Nanobody design against the chemotaxis protein CheW

The target is CheW from Noviherbaspirillum: MDSANSSREASAALSHTPQISPDRAARRARMRDFQTHLVDRMHAARSGADAHVNGLAVVIGGSRYLLDLKQAGEITTVGAITGVPLTADWFLGLSNLRGNLISIIDLARFQGGESTVIEKDSRVVAFAPALGFNCGLLVSRVLGLRNVAEMTLKNPAAAADNPPWLARHYVDQEAQDWTELDLSLITQDSRFLHVGS

The starting nanobody, numbered sequentially along its chain: QVQLQESGGGLVQAGGSLRLSCAASGYTISNFIMGWYRQAPGKEREFVAAINTGGRTAYADSVKGRFTISRDNAKNTVYLQMNSLKPEDTAVYYCAAFRFGSRIYAYWGQGTQVTVSS

Backbone model:
Amino acid sequence: MDSANSSREASAALSHTPQISPDRAARRARMRDFQTHLVDRMHAARSGADAHVNGLAVVIGGSRYLLDLKQAGEITTVGAITGVPLTADWFLGLSNLRGNLISIIDLARFQGGESTVIEKDSRVVAFAPALGFNCGLLVSRVLGLRNVAEMTLKNPAAAADNPPWLARHYVDQEAQDWTELDLSLITQDSRFLHVGS
Amino acid sequence: QVQLQESGGGLVQAGGSLRLSCAASGYTISNFIMGWYRQAPGKEREFVAAINTGGRTAYADSVKGRFTISRDNAKNTVYLQMNSLKPEDTAVYYCAAFRFGSRIYAYWGQGTQVTVSS
């Protein structure tokens, strides 16, 4: 499963000369390799081959979130998005994922923050098929897997006003804050369900 | 499942009018947001007009005041009245139907050509 991506990463490390943008091509190849290896690690974690408690780490609106590996599906680059007017501004529109249309959700905007700027590191994290929603989250960056057992759970009383889908909060060993995002609960949120404006 | 068929396109002189129709079959459109999009040669498809299930409308800035979208749920049809046409309006016009929920339904028509001559 990894051979083609490994060879692409090796060939992408050849040059930083800017004449044909080889540095940009090398960066793209490394990001594609990272994404492919992440998918393999997610499969291993879901099957129980990796017994560590892992979350998929992403950046949304400048904040760090953890997604349950049973709820996070495919990770892809941000393709063309067809806007649908008369929908909420956090509903960016529709994109094609392997011949299936999925809705693209700007969670930062959904929470009242600034709209997410789509850049080269931006990704779409699809909801796992078991959730029954053809949706994906626009994230600013995928950081890989994090071992939640190595983090310290914060006192839940301090976050009493959070919606239920911002479930648990952690601090890692570098004093960074993480918020667990429960995709199964966000699909039950009335604002999320009412895309039309 | 839903099939959308546009009609009413053609050649018209600048300043003229056309009325596009989009007939839906296979399902009723009453629960769908209906829209019109257009694509000129060499350009990306762009939004033109939309109408939601409650009759609320939205328009691209380039067509506001000149184009009017409407729907007739009894005839399972959506319309685009295009007045004061400009050569810039020349494009293939596509009807679209969207419904959201746990599943996404999105359907597109085959398109109808509108050509505005000067």

Every structure and every effect on binding described here comes from computation, and none has been measured.

1. What does Ile51→Met/Phe98→Ile do to the nanobody? Prediction: The candidate binds worse than the starting design. Ile51, in CDR2, only grazes the target's Leu86, whereas Phe98, in CDR3, rests against the target's Val84 and Leu94. Isoleucine keeps position 98 hydrophobic but gives up the broad, flat ring, which may cost packing. The candidate cannot be placed reliably on CheW, however, and the effects of the two substitutions cannot be separated.

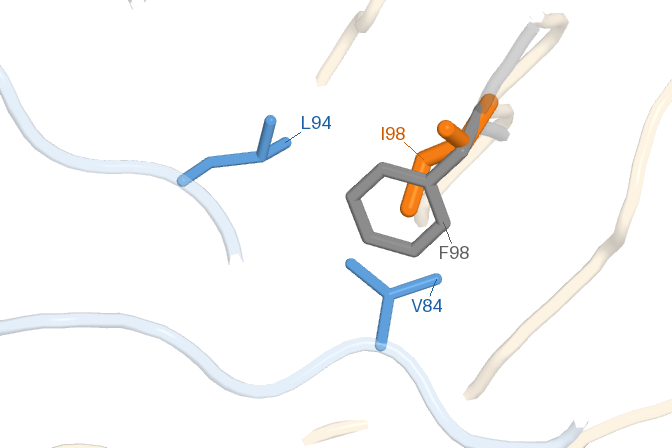
Phe98→Ile beside the target's Val84 and Leu94, with the old side chain in gray, the new one in orange and target residues in blue. Dashes in these pictures mark polar contacts in a single prediction; the text counts only contacts that most of the models share.

2. How does Ala50→Pro, in CDR2, fare? Prediction: It is expected to reduce affinity. The small methyl group of Ala50 sits against the target's Pro85. Proline adds bulk and removes a backbone NH, so it could crowd that contact or distort the nanobody's own strand. With no trustworthy model of the new complex, both explanations are conjecture.

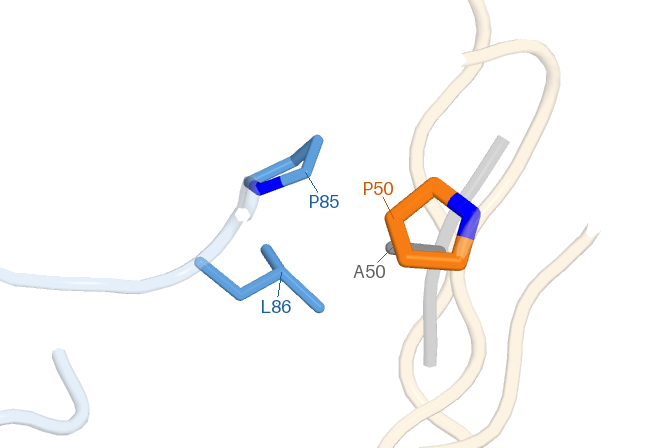
Ala50→Pro with the target's Pro85 and Leu86.

3. What follows from Phe100→Ser/Gly101→Pro in CDR3? Prediction: The pair is strongly disfavored by the calculation. In the starting design, Phe100 lies against a hydrophobic patch formed by the target's Val84, Phe91 and Val195, while Gly101 just brushes the target's Phe133. Serine is too small and polar to cover such a patch, and proline forbids many backbone shapes that glycine allows. Either could be responsible, and the candidate's binding position is uncertain.

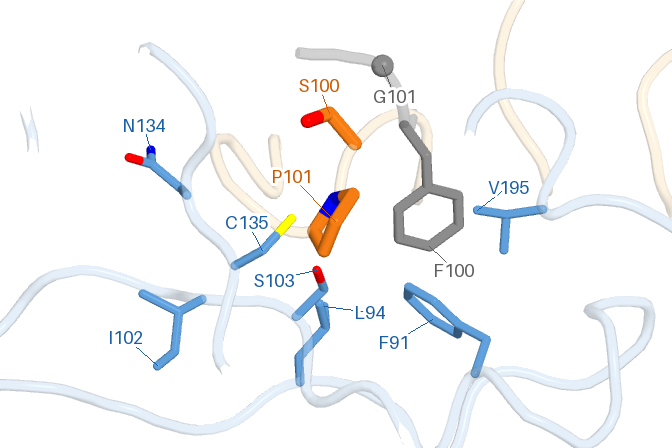
Phe100→Ser/Gly101→Pro laid onto the earlier design's pose, with target residues including Phe91, Leu94 and Val195.

4. What is the effect of Ile51→Thr/Asn52→Phe in CDR2? Prediction: This candidate binds much worse. Asn52 packs against the target's Leu86, which Ile51 hardly reaches. Phenylalanine might seem a natural partner for leucine, but its ring needs far more room than asparagine does. Crowding is one possible cause, although the modelled complex is too doubtful to show it and the threonine may also contribute.

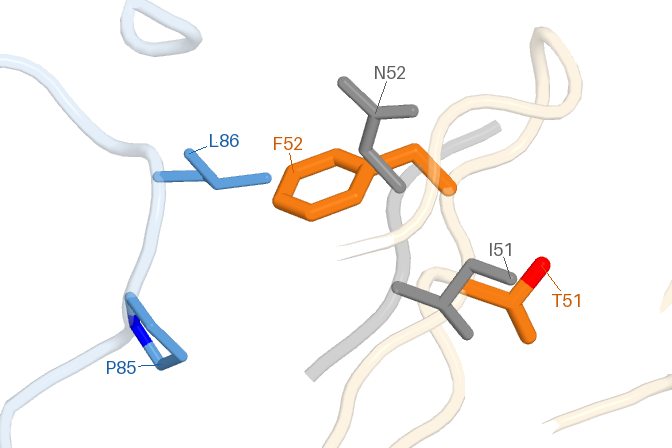
Ile51→Thr/Asn52→Phe near the target's Pro85 and Leu86.

5. What happens with Phe98→Leu alone? Prediction: The substitution impairs binding. No dependable pose emerges, but this time the loss can be assigned to one position. Leucine is hydrophobic too, so that property alone appears insufficient. The reach and flat face of phenylalanine may be what lets it span the target's Val84 and Leu94.

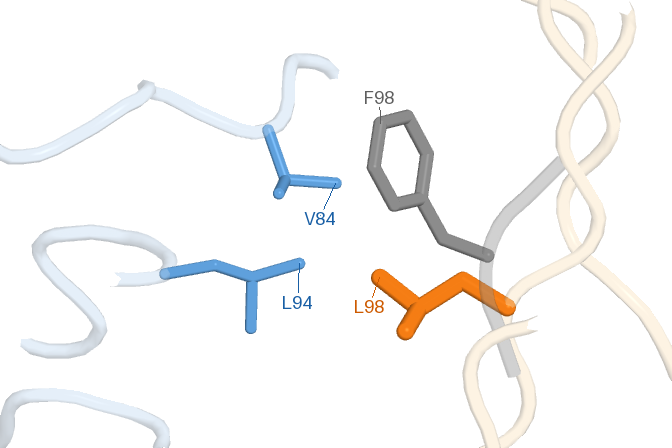
Phe98→Leu next to the target's Val84 and Leu94.

6. Does Phe98→Ile/Ala106→Leu change the picture? Prediction: The calculation disfavors it relative to the starting design. Ala106, in CDR3, is at the very edge of contact with the target's Leu94 and Leu101, and leucine offers a longer reach. The candidate also loses the ring at position 98, as candidates 1 and 5 do. That shared loss is a plausible cause, but with the pose unresolved and two residues changed, the effect of the new leucine is unknown.

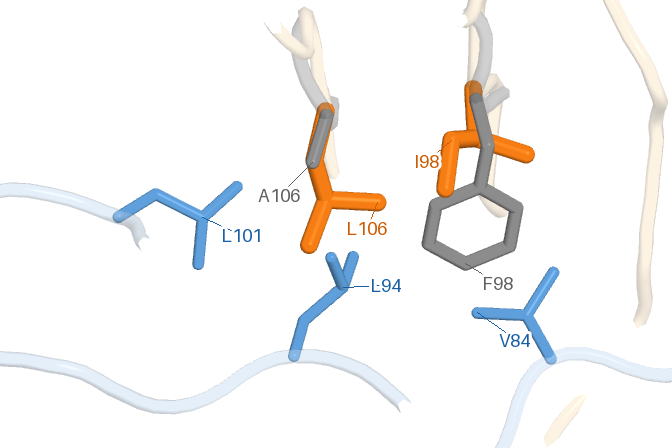
Phe98→Ile/Ala106→Leu with the target's Val84, Leu94 and Leu101.

7. What does a charge in CDR2, Ile51→Glu, do? Prediction: Binding is essentially unchanged, and the starting design remains the best so far. Glutamate, like isoleucine, makes only glancing contact with the target's Leu86. That so large a chemical change matters so little suggests this side chain is peripheral to the interface. It also hints that the partner substitutions account for the losses in candidates 1 and 4, without proving it.

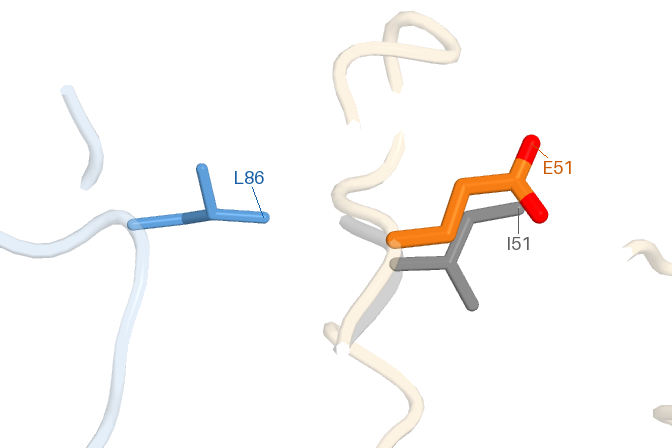
Ile51→Glu near the target's Leu86.

8. And Ser102→Ile, in CDR3? Prediction: Affinity stays about level, so the substitution is not kept. Both serine and isoleucine lean on the target's Phe133, and the nanobody's Phe100 picks up a contact with the target's Thr87. Position 102 seems to have room for a branched side chain, but the added hydrophobic surface brings no clear benefit.

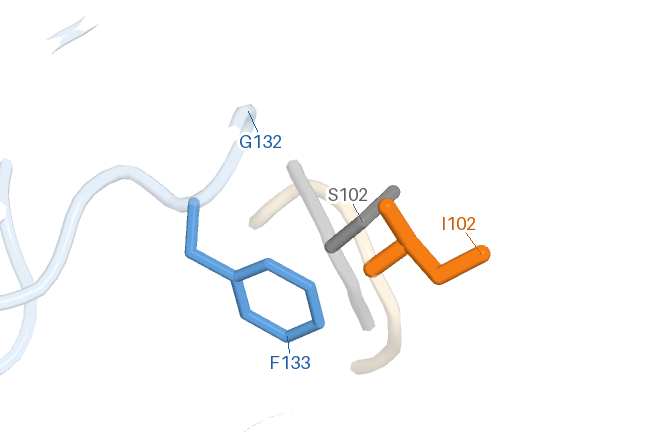
Ser102→Ile beside the target's Gly132 and Phe133.

9. Where does Phe98→Trp/Ala106→Met lead? Prediction: The pair is expected to reduce affinity. Tryptophan keeps position 98 aromatic, but may be too wide for the space that phenylalanine occupies against the target's Val84 and Leu94. Methionine adds length where Ala106 scarcely meets the target's Leu94 and Leu101. The calculation settles on no convincing arrangement, so neither substitution can be singled out.

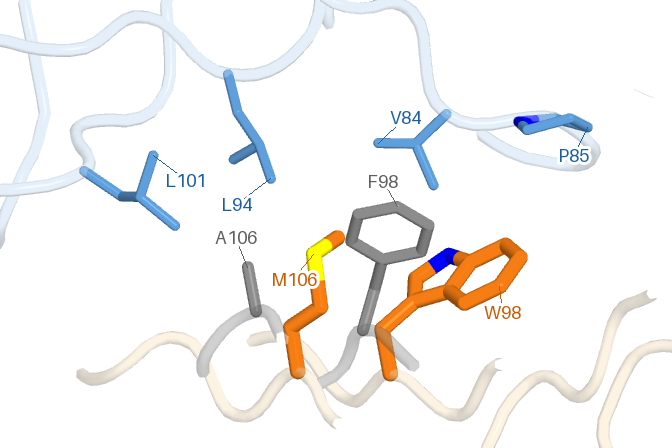
Phe98→Trp/Ala106→Met among the target's Val84, Pro85, Leu94 and Leu101.

10. What comes of Phe100→His? Prediction: The nanobody binds worse. Histidine retains a flat ring, but one that is smaller and more polar than phenylalanine's. The target's Val84, Phe91 and Val195 have no side-chain groups that could hydrogen bond to its nitrogens. A poorer match to this patch is a reasonable inference, though histidine's own contacts cannot be established.

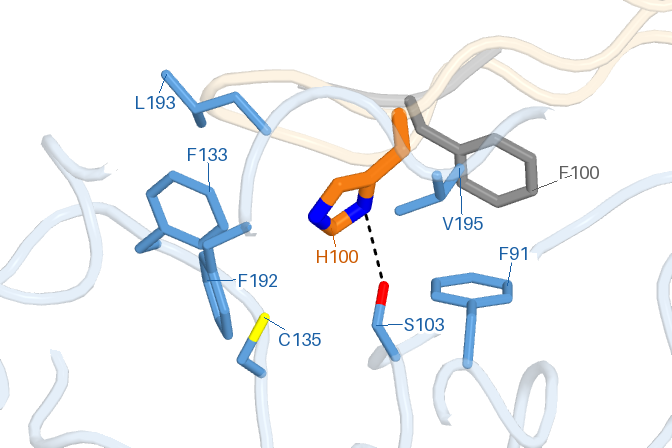
Phe100→His with surrounding target residues, including Phe91, Phe133, Leu193 and Val195.

11. How does the calculation treat Ser102→Gly/Ala106→Asn? Prediction: It disfavors the candidate. Glycine removes the side chain that meets the target's Phe133 and makes CDR3 more flexible. Asparagine brings a polar amide close to the target's Leu94 and Leu101. Both are plausible costs, but the uncertain structure does not tell them apart.

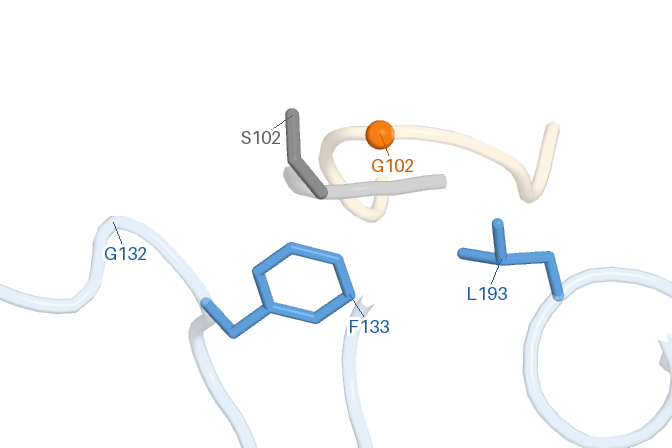
Ser102→Gly with the target's Gly132, Phe133 and Leu193.

12. What does Ile104→Pro do in CDR3? Prediction: It greatly improves binding, and this candidate becomes the best design so far. Ile104 contacts the target's Leu94, Ile102, Ser103 and Asn134. Proline keeps the first two, leaves the polar pair and adds the target's Leu101, so its ring sits wholly among hydrophobic strand residues. Elsewhere, the nanobody's Phe100 gains the target's Thr87, its Phe98 loses the target's Leu94, and its framework Tyr37 loses a hydrogen bond to the backbone of the target's Gly83. These mixed changes do not by themselves explain so large a gain. Proline may also hold CDR3 in a shape that suits this surface.

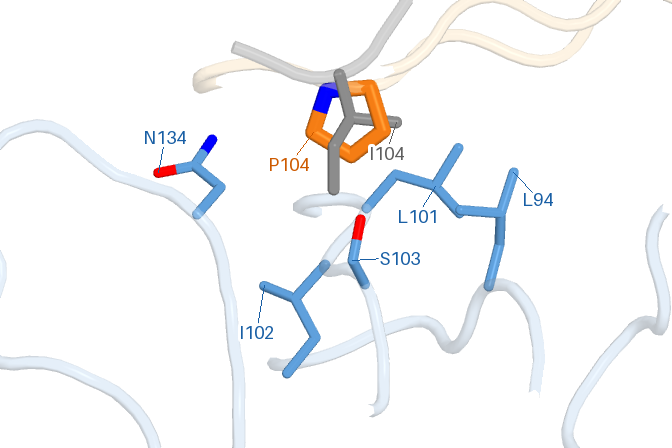
Ile104→Pro with the target's Leu94, Leu101, Ile102, Ser103 and Asn134.

13. With Pro104 in place, what is the effect of Phe100→Tyr/Ser102→Pro? Prediction: The pair enhances affinity, and both substitutions are carried forward. In the preceding design, Phe100 touches the target's Val84, Thr87, Phe91, Leu94 and Val195. Tyrosine keeps Phe91 and Val195, trades the others for the target's Ser103, Phe133 and Leu193, and hydrogen bonds to the backbone of the target's Phe192. It thus combines a large ring for packing with a polar group that finds a partner. The nanobody's Pro102 preserves what serine does in that design, packing on the target's Phe133 and forming a backbone-to-backbone hydrogen bond with the target's Asn134, and it may stiffen the loop further. Meanwhile, the nanobody's Phe98 gains the target's Pro85, and its Arg56 loses the target's Leu86. Neither substitution is tested alone, so the credit belongs to the pair.

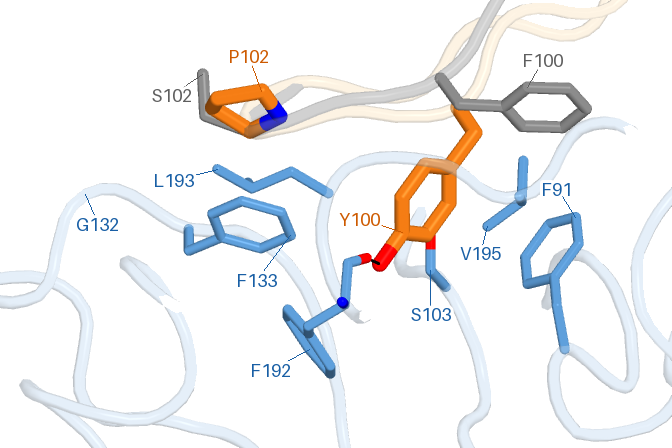
Phe100→Tyr/Ser102→Pro amid target residues including Phe91, Phe133, Phe192, Leu193 and Val195.

14. What happens on adding Asn52→Ile/Pro102→Phe? Prediction: Binding is severely impaired relative to the best design so far, candidate 13. Isoleucine puts a branched hydrocarbon where Asn52 meets the target's Leu86. Phenylalanine replaces the compact proline beside the target's Phe133, and could disturb the backbone hydrogen bond to the target's Asn134. No credible pose is available to check either idea. Both candidates that replace Asn52 are strongly disfavored, but each carries a second substitution.

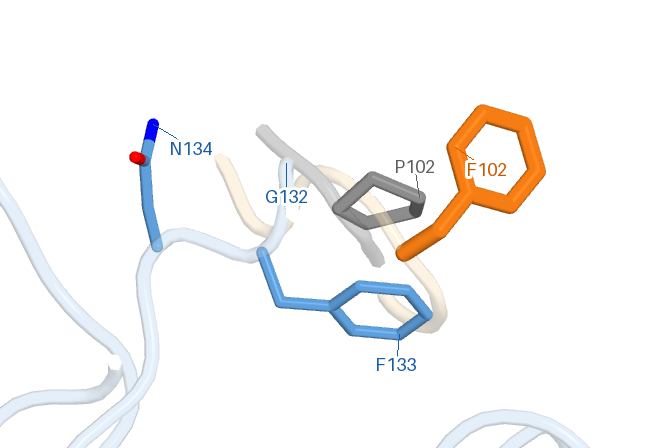
Pro102→Phe next to the target's Gly132, Phe133 and Asn134.

15. How does Ala106→Leu fare alone, on candidate 13? Prediction: The calculation favors it, and it is kept. Where alanine barely reaches the target's Leu94 and Leu101, leucine packs properly against Leu94. The nanobody's Phe98 also exchanges its contact with the target's Pro85 for the target's Phe91 and Leu94. The gain plausibly comes from a more complete hydrophobic cluster around the target's Leu94. The same leucine appears in the disfavored candidate 6, which lacks Phe98 and has the original CDR3 elsewhere, a reminder that a paired test can hide a useful substitution.

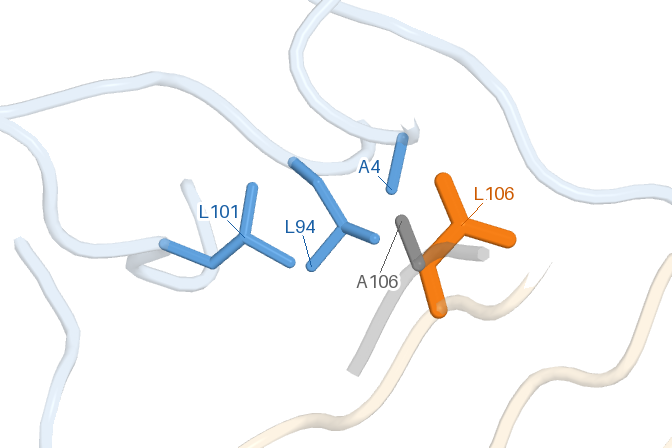
Ala106→Leu with the target's Ala4, Leu94 and Leu101.

The best design overall is candidate 15, carrying Phe100→Tyr/Ser102→Pro/Ile104→Pro/Ala106→Leu, all in CDR3. It is predicted to bind much better than the starting nanobody, and its interface is modelled with confidence.

Its sequence is: QVQLQESGGGLVQAGGSLRLSCAASGYTISNFIMGWYRQAPGKEREFVAAINTGGRTAYADSVKGRFTISRDNAKNTVYLQMNSLKPEDTAVYYCAAFRYGPRPYLYWGQGTQVTVSS

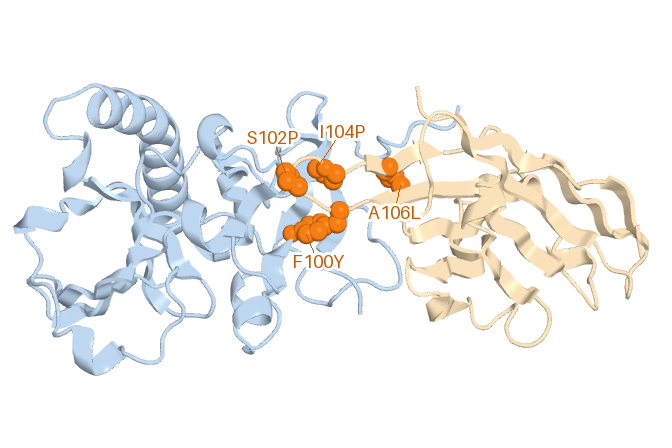
The whole final complex, with CheW in pale blue, the nanobody in pale orange and the side chains that differ from the start as orange spheres.

What does CheW want from a binder? The predictions favor a largely hydrophobic, conformationally restrained CDR3. Phenylalanine at nanobody position 98 covers the target's Val84, Phe91 and Leu94. Proline at 104 fits against the target's Leu94, Leu101 and Ile102, and leucine at 106 adds to the packing on Leu94. Tyrosine at 100 and proline at 102 are favored together: both contact the target's Phe133, the tyrosine also reaches its Phe91, Leu193 and Val195, and the pair hydrogen bonds to the backbone of its Phe192 and Asn134.

A second set of modelled contacts is made by unchanged residues. The nanobody's Phe47, Ala50, Asn52, Arg56 and Ala58 gather around the target's Pro85 and Leu86, with Arg56 also hydrogen bonding to the backbone of the target's Ser197. Nanobody position 51 appears to contribute little.

The predictions argue against proline at nanobody position 50, leucine at 98 and histidine at 100. On the less direct evidence of paired substitutions, they also discourage isoleucine or tryptophan at 98, large hydrophobic residues at 52, serine at 100 with proline at 101, glycine or phenylalanine at 102, and asparagine at 106.